The binder covers a patch of loops and short stretches of helix on a DUF1273 domain-containing protein from Oscillospiraceae. The patch mixes exposed tyrosine, leucine and methionine side chains with charged ones, mostly lysine and arginine. All structures and binding outcomes here are computed predictions, with no measurements behind them.

Target sequence: MYKFFLDITIKTGYNMLTTISKGREIMKCGFIGHRDSVGIEREIYVCISELMKKGVNEFYSGGMGNFDKMCERTVKKLNGKIIFVPYNTKQVKLIDKLWYDDIVYPFSNKEYSKYDIPNRNKWLVDNSDVLICHVYKNGGAKNTLIYAEKKNKKIFYI

Starting minibinder, 90 residues: NNMSPMEQLHDIVHGHAPEGDLEELIKEYFKLRKDNPELDELEDLIEELEELIDELVEADEDEDYDAFDKVMNKILDVAIKIGEEYKKSQ

A model of the two together, with the target as the first chain:
Amino acid sequence: MYKFFLDITIKTGYNMLTTISKGREIMKCGFIGHRDSVGIEREIYVCISELMKKGVNEFYSGGMGNFDKMCERTVKKLNGKIIFVPYNTKQVKLIDKLWYDDIVYPFSNKEYSKYDIPNRNKWLVDNSDVLICHVYKNGGAKNTLIYAEKKNKKIFYI
Amino acid sequence: NNMSPMEQLHDIVHGHAPEGDLEELIKEYFKLRKDNPELDELEDLIEELEELIDELVEADEDEDYDAFDKVMNKILDVAIKIGEEYKKSQ
């Protein structure tokens, strides 16, 4: 009765939270941004807070660079779940595992190659329902954003 | 910032090196060393790391992509060892 009523309400745009509970995968949000990003904590907070109000409570992070770290801190402040996505199995040895709520391994390789980080970034885009980006110059983040745009992903530009 | 010095080291190397910004890598590395003088206690590992950074620059100048990847992997291994020793000192 309660779930059925709330499902009807969601079709009218009244309450979106109850459709997440059954028969759906949990929505994921990924981060795309430069390692040297600074000074946008408020924009990140507003964006993540709004996503969490809409039922997006799990966030993929590559754990590299200041944009990822600002997003992780914000998710933790808002009691969301951060999921680490390593580019190979060795990267896990460099992080504080207790900071993350889960780890998802897209690949099993141990030895570094130049393809590892780009391939992890593509996996992160492919497995995110929405993305937050802060991209203002060329580099890995720009390449990842171009990939996400070609895949017609839902992207919040901040 | 919640990054440990070794997370910062990894971020500096693996953020700059693939983009060819090795001058910026070197500048940021030495700033990290200046800001974290306790790393000086890990003399042998720091010496090994700095030798590997020199090898990375040489591989880049030679456009030797296989050597570049091998050196990057060795830097990752050394960064892990430094991180393990750093945690023991906490």

Two binder helices make most of the interface. In helix 1, His10 rests on target Met64, Tyr87, Gln91 and Leu94, and Asp11 forms a salt bridge with target Arg35, as does Glu28 from helix 2. Helix 5 runs along target Glu111 to Lys114 and on to target Lys90, Lys93 and Leu94. Each mutant is made from, and compared with, the parent sequence, meaning the best design so far. Residues belong to the binder unless marked as the target's.

The first mutant changes Asn73 to Ser in helix 5. The asparagine lies against target Glu111 and Tyr112, hydrogen bonding to the former and to the backbone of the latter. Against the target, this mutant is predicted to perform far worse than the parent sequence. No reliable binding pose emerges. In this sequence context, the shorter serine may hold the target loop too loosely.

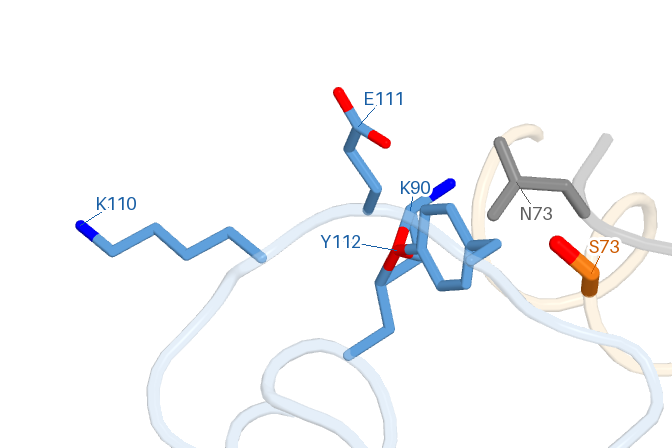
Asn73 to Ser, with the old side chain gray, the new one orange, and target Lys90, Lys110, Glu111 and Tyr112 blue. Only one of the repeated predictions is pictured each time, with dashes for its possible hydrogen bonds; the text goes by what most predictions agree on, which may be fewer bonds.

The next mutant pairs Asn73 to Ser with His16 to Asn, replacing a helix 1 residue that hydrogen bonds to target Arg35. The predicted call is greatly reduced binding. The binder again cannot be placed with confidence, so Asn16 offers no rescue, although its own effect is unknown.

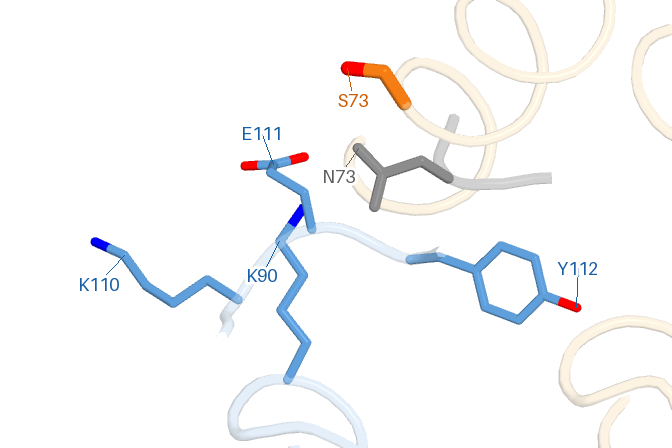
Asn73 to Ser, laid onto the earlier design's pose, with target Lys90, Lys110, Glu111 and Tyr112.

Asp69 to Asn alters a helix 5 residue that contacts target Ser113 and hydrogen bonds to the backbone of target Lys114. Binding is expected to decrease sharply relative to the parent sequence. The modelled complex has no dependable arrangement. Asparagine is similar in size but neutral, so the loop may need the stronger hydrogen bond acceptor that a carboxylate provides.

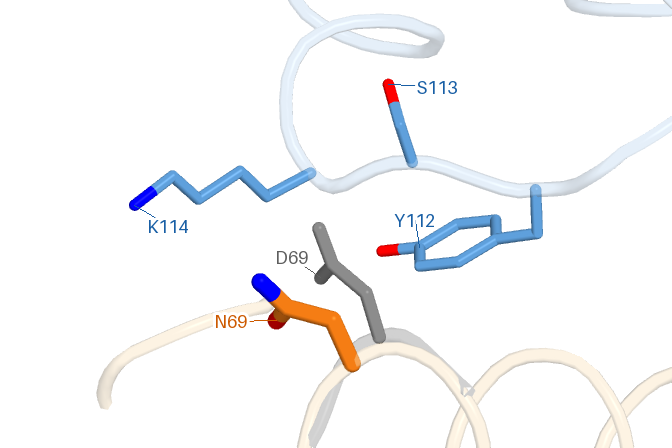
Asp69 to Asn, laid onto the earlier design's pose, with target Tyr112, Ser113 and Lys114.

Leu76 to Tyr and Lys87 to Gln come together in helix 5, where Leu76 sits against target Lys90 and Leu94 and Lys87 grazes target Ile95. Checked in silico, the pair looks like a major downgrade. No trustworthy pose results. Tyrosine may be too bulky for the leucine's place, but neither mutation is tested alone.

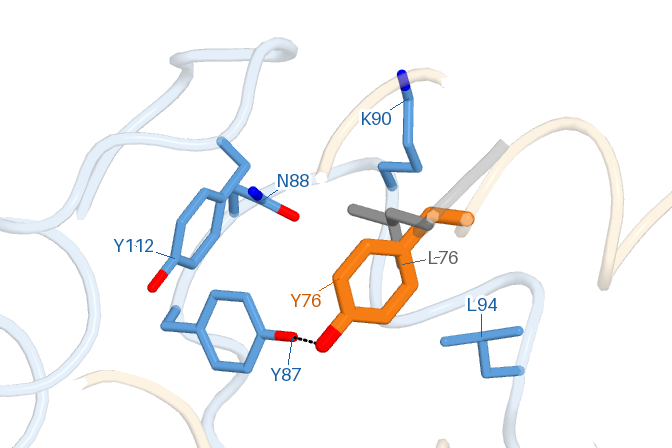
Leu76 to Tyr, with target Tyr87, Asn88, Lys90, Leu94 and Tyr112.

Tyr65 to His changes a helix 5 residue that only brushes target Lys114. For this mutant, predicted binding improves greatly, and it becomes the parent sequence. His65 touches that lysine just as lightly, while His16 now packs against target Arg35. The smaller ring may let the binder settle differently, though the contacts hardly explain so large a gain.

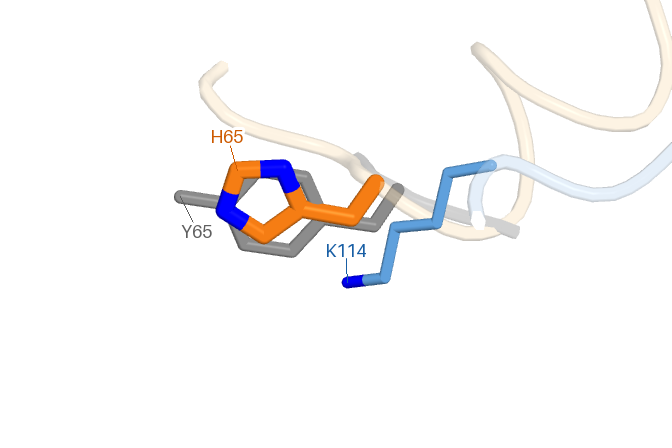
Tyr65 to His, with target Lys114.

Glu41 to Phe falls in helix 3, at a position with no lasting target contact. The modelled interface after this mutation is plausibly far less stable. The binder finds no convincing placement, so contacts offer no explanation. An aromatic ring in place of a charge might disturb the binder's own fold.

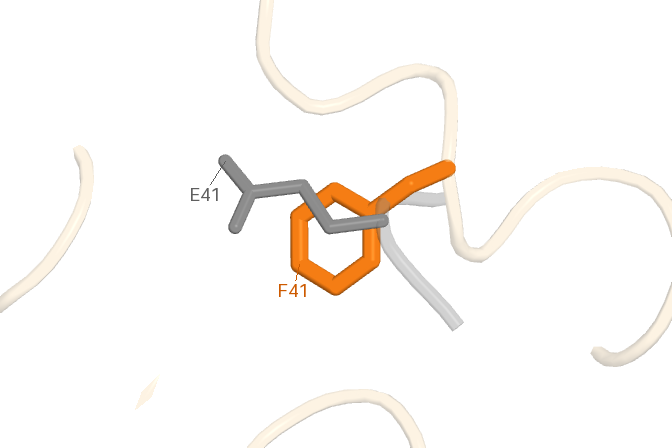
Glu41 to Phe, with no target residue close enough to draw.

Met6 to Ile and Pro18 to Asp both lie in helix 1, where the old residues lightly touch target Leu94 and Tyr112, respectively. This mutant is computed to perform far worse than the parent sequence. Ile6 still skims target Leu94, while Asp18 brushes target Gly140. Glu19 loses its hold on target Gly139 and Gly140, and Asn2 leaves target Arg73. Replacing the rigid proline may shift its neighbors, though Ile6 could contribute.

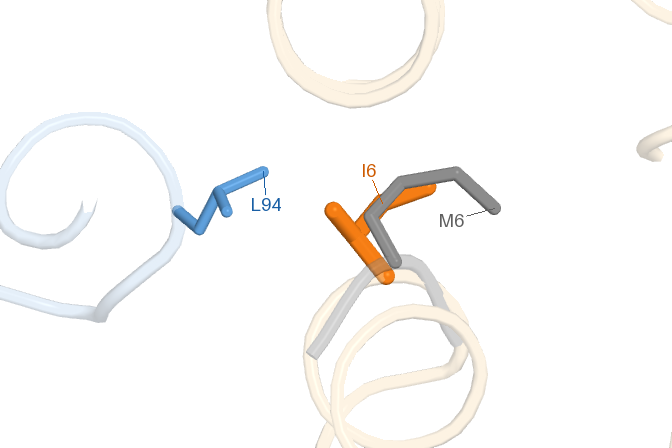
Met6 to Ile, with target Leu94.

His14 to Val in helix 1 is combined with Asn73 to Ser. His14 leans on target Tyr112, while Asn73 contacts target Glu111 and Tyr112 and here also hydrogen bonds to target Lys90. The prediction is enhanced binding, and both mutations join His65 in the parent sequence. Val14 packs against target Met64, and Ser73 keeps the hydrogen bonds to target Glu111 and the Tyr112 backbone. Asp11 engages target Arg35 more fully, and Glu7 trades its salt bridge with target Lys69 for a hydrogen bond to the backbone of target Asp96. Asn2 and His16 lose some packing.

Valine against methionine is a good hydrophobic match and may explain why a serine that fared badly earlier is now accommodated. However, His65 is also new since those mutants, so neither mutation can take sole credit.

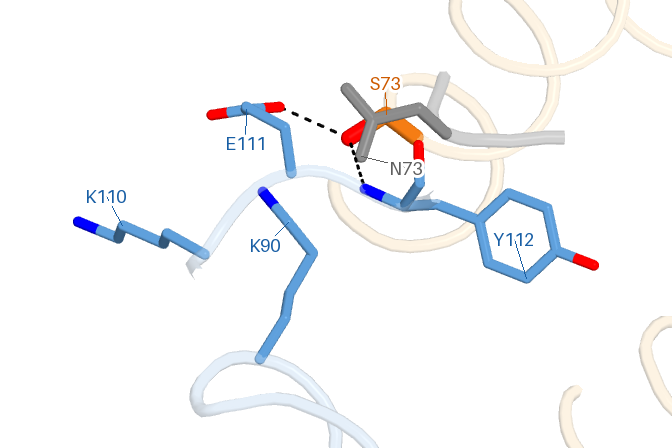
Asn73 to Ser, with target Lys90, Lys110, Glu111 and Tyr112.

Leu32 to Phe enlarges a helix 2 residue that has no regular contact with the target. Binding is expected to stay about level, and the parent sequence is kept. Phe32 also stays off the target. Glu7 regains its salt bridge with target Lys69 while Asp11 loses packing against target Arg35, changes that may offset each other.

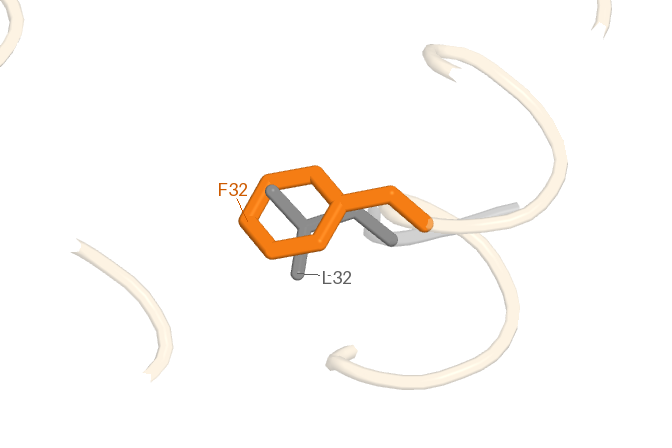
Leu32 to Phe, with no target residue near enough to show.

Pro18 to Asp now comes alone, replacing the proline that grazes target Tyr112. In silico, it looks like a downgrade. Asp18 lightly meets target Gly140, the backbone of Asp11 loses its hydrogen bond to target Arg35, and Leu76 comes away from target Tyr87 and Leu94. Losses this widespread suggest that the proline helps set how the whole binder sits.

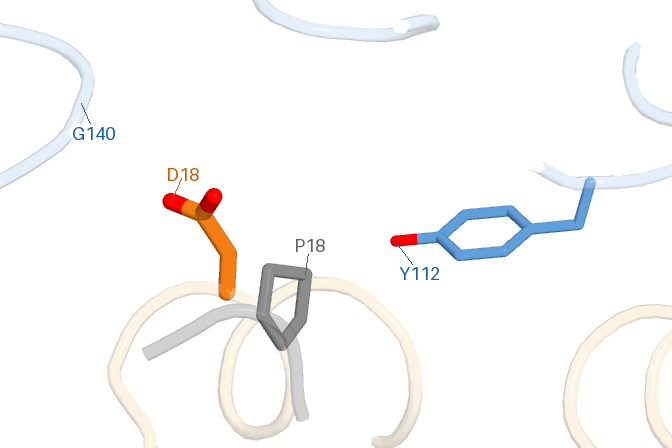
Pro18 to Asp, with target Tyr112 and Gly140.

Another mutant joins Pro18 to Asp with Asp69 to Asn. In this parent, Asp69 lies along target Tyr112, Ser113 and Lys114 and bonds to the lysine's backbone. Predicted binding deteriorates severely. Asp18 makes no sustained contact and Asn69 keeps only target Tyr112, while Asp11 and Leu76 lose some packing. The two mutations may loosen both binding helices at once.

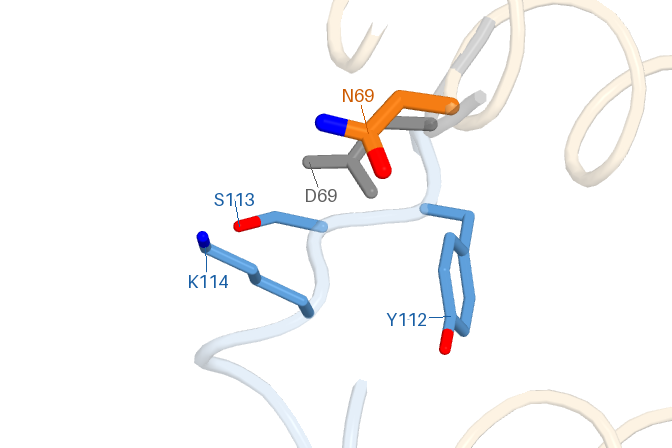
Asp69 to Asn, with target Tyr112, Ser113 and Lys114.

Glu61 to Asp shortens a helix 4 side chain with no persistent target contact. The modelled interface is plausibly as stable as before, and the parent sequence stays. Asp61 also stays clear of the target, and keeping the charge probably makes the swap easy to tolerate. Asp77 no longer sits near the like charge of target Glu111, without evident benefit.

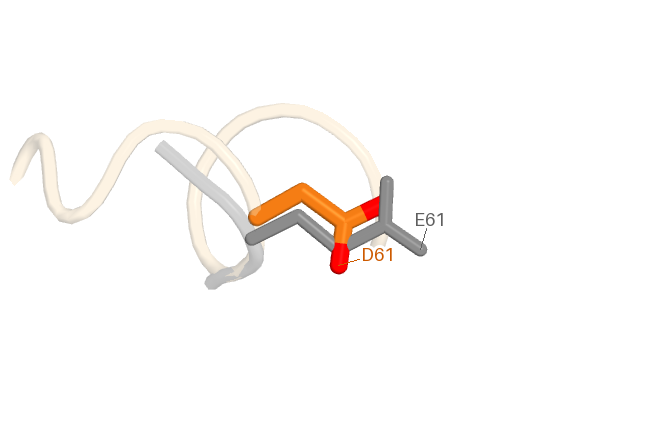
Glu61 to Asp, with no target residue within drawing range.

Asp77 to Tyr replaces that helix 5 aspartate, which lies near target Glu111 and forms a salt bridge with target Lys90. The mutant is predicted to perform far worse than the parent sequence. Its position on the target is uncertain. Losing the salt bridge, adding bulk, or both probably outweighs any relief from charge repulsion.

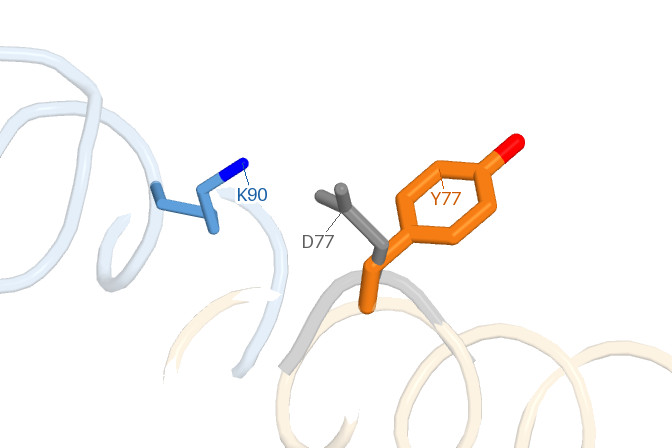
Asp77 to Tyr, laid onto the earlier design's pose, with target Lys90.

His16 to Asn and Asp69 to Asn together alter hydrogen bond partners of target Arg35 and the target Lys114 backbone. The predicted call is much weaker binding. No credible pose is found, perhaps because anchors on both helices are disturbed.

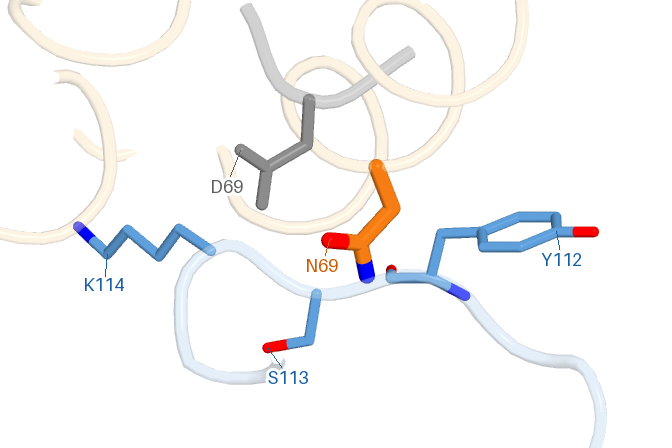
Asp69 to Asn, beside target Tyr112, Ser113 and Lys114.

Asp69 to Asn is then made alone in the current parent, again at the contact with target Tyr112 to Lys114. Binding is expected to decrease. Asn69 retains target Tyr112 but loses target Ser113 and Lys114, including the backbone hydrogen bond. Asp11 loosens on target Arg35, and Leu76 leaves target Tyr87. This supports the idea that the carboxylate pins the loop.

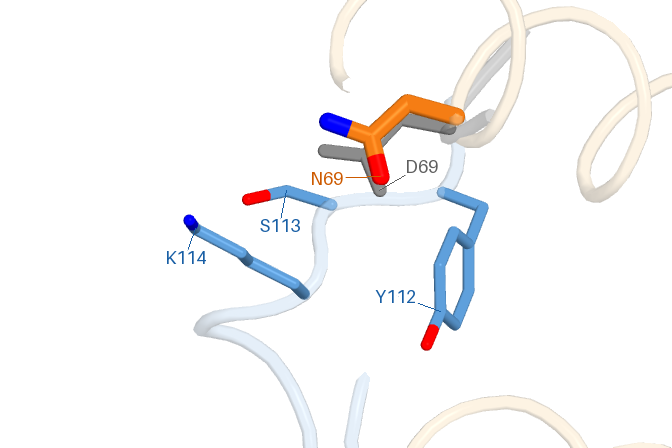
Asp69 to Asn, shown with target Tyr112, Ser113 and Lys114.

Pro18 to Asp is paired with Tyr86 to Ile. The proline brushes target Tyr112, while Tyr86 in helix 5 has no stable target contact. Checked computationally, this looks like a downgrade. Asp18 again skims target Gly140, and Ile86 stays off the target. Glu7 switches from target Asp96 back to Lys69, Met6 leaves target Leu94, and Leu76 leaves target Tyr87. The outcome resembles that of Pro18 to Asp alone, which is probably enough to account for it.

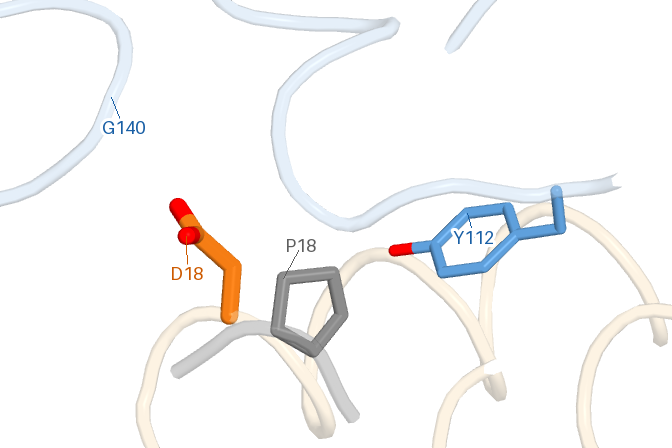
Pro18 to Asp, beside target Tyr112 and Gly140.

The best design overall carries His14 to Val, Tyr65 to His and Asn73 to Ser. It has a confidently modelled interface and is predicted to bind far better than the start.

Final sequence: NNMSPMEQLHDIVVGHAPEGDLEELIKEYFKLRKDNPELDELEDLIEELEELIDELVEADEDEDHDAFDKVMSKILDVAIKIGEEYKKSQ

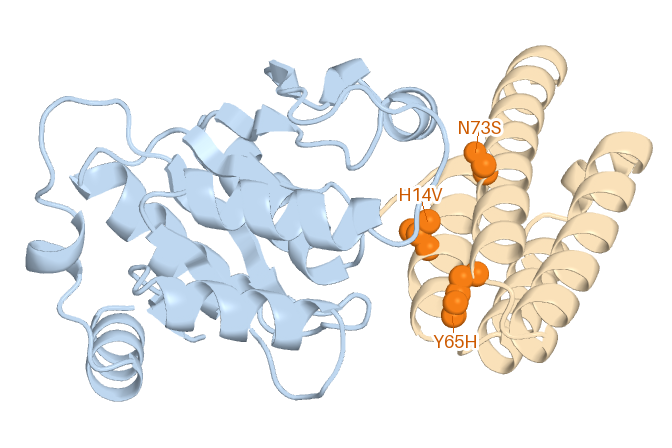
The whole final complex, with the target pale blue, the binder pale orange and the side chains that differ from the start as orange spheres.

The predictions favor a binder that meets this target's basic residues with acids: Asp11 and Glu28 at target Arg35, supported by His16, and Asp77 at target Lys90. Along the target loop from Glu111 to Lys114, they favor a carboxylate at position 69, nonpolar packing from Met72, and a hydrogen bonding side chain at 73, where serine succeeds only alongside Val14 and His65. His10 hydrogen bonds to target Tyr87, while medium-sized nonpolar residues supply packing, with Val14 on target Met64 and Met6, Leu76 and Ile80 around target Leu94. At the edges, histidine is preferred to tyrosine at 65, and proline to aspartate at 18. The predictions argue against asparagine at 69, tyrosine at 77 and possibly 76, and phenylalanine at 41, even though that position lies away from the interface.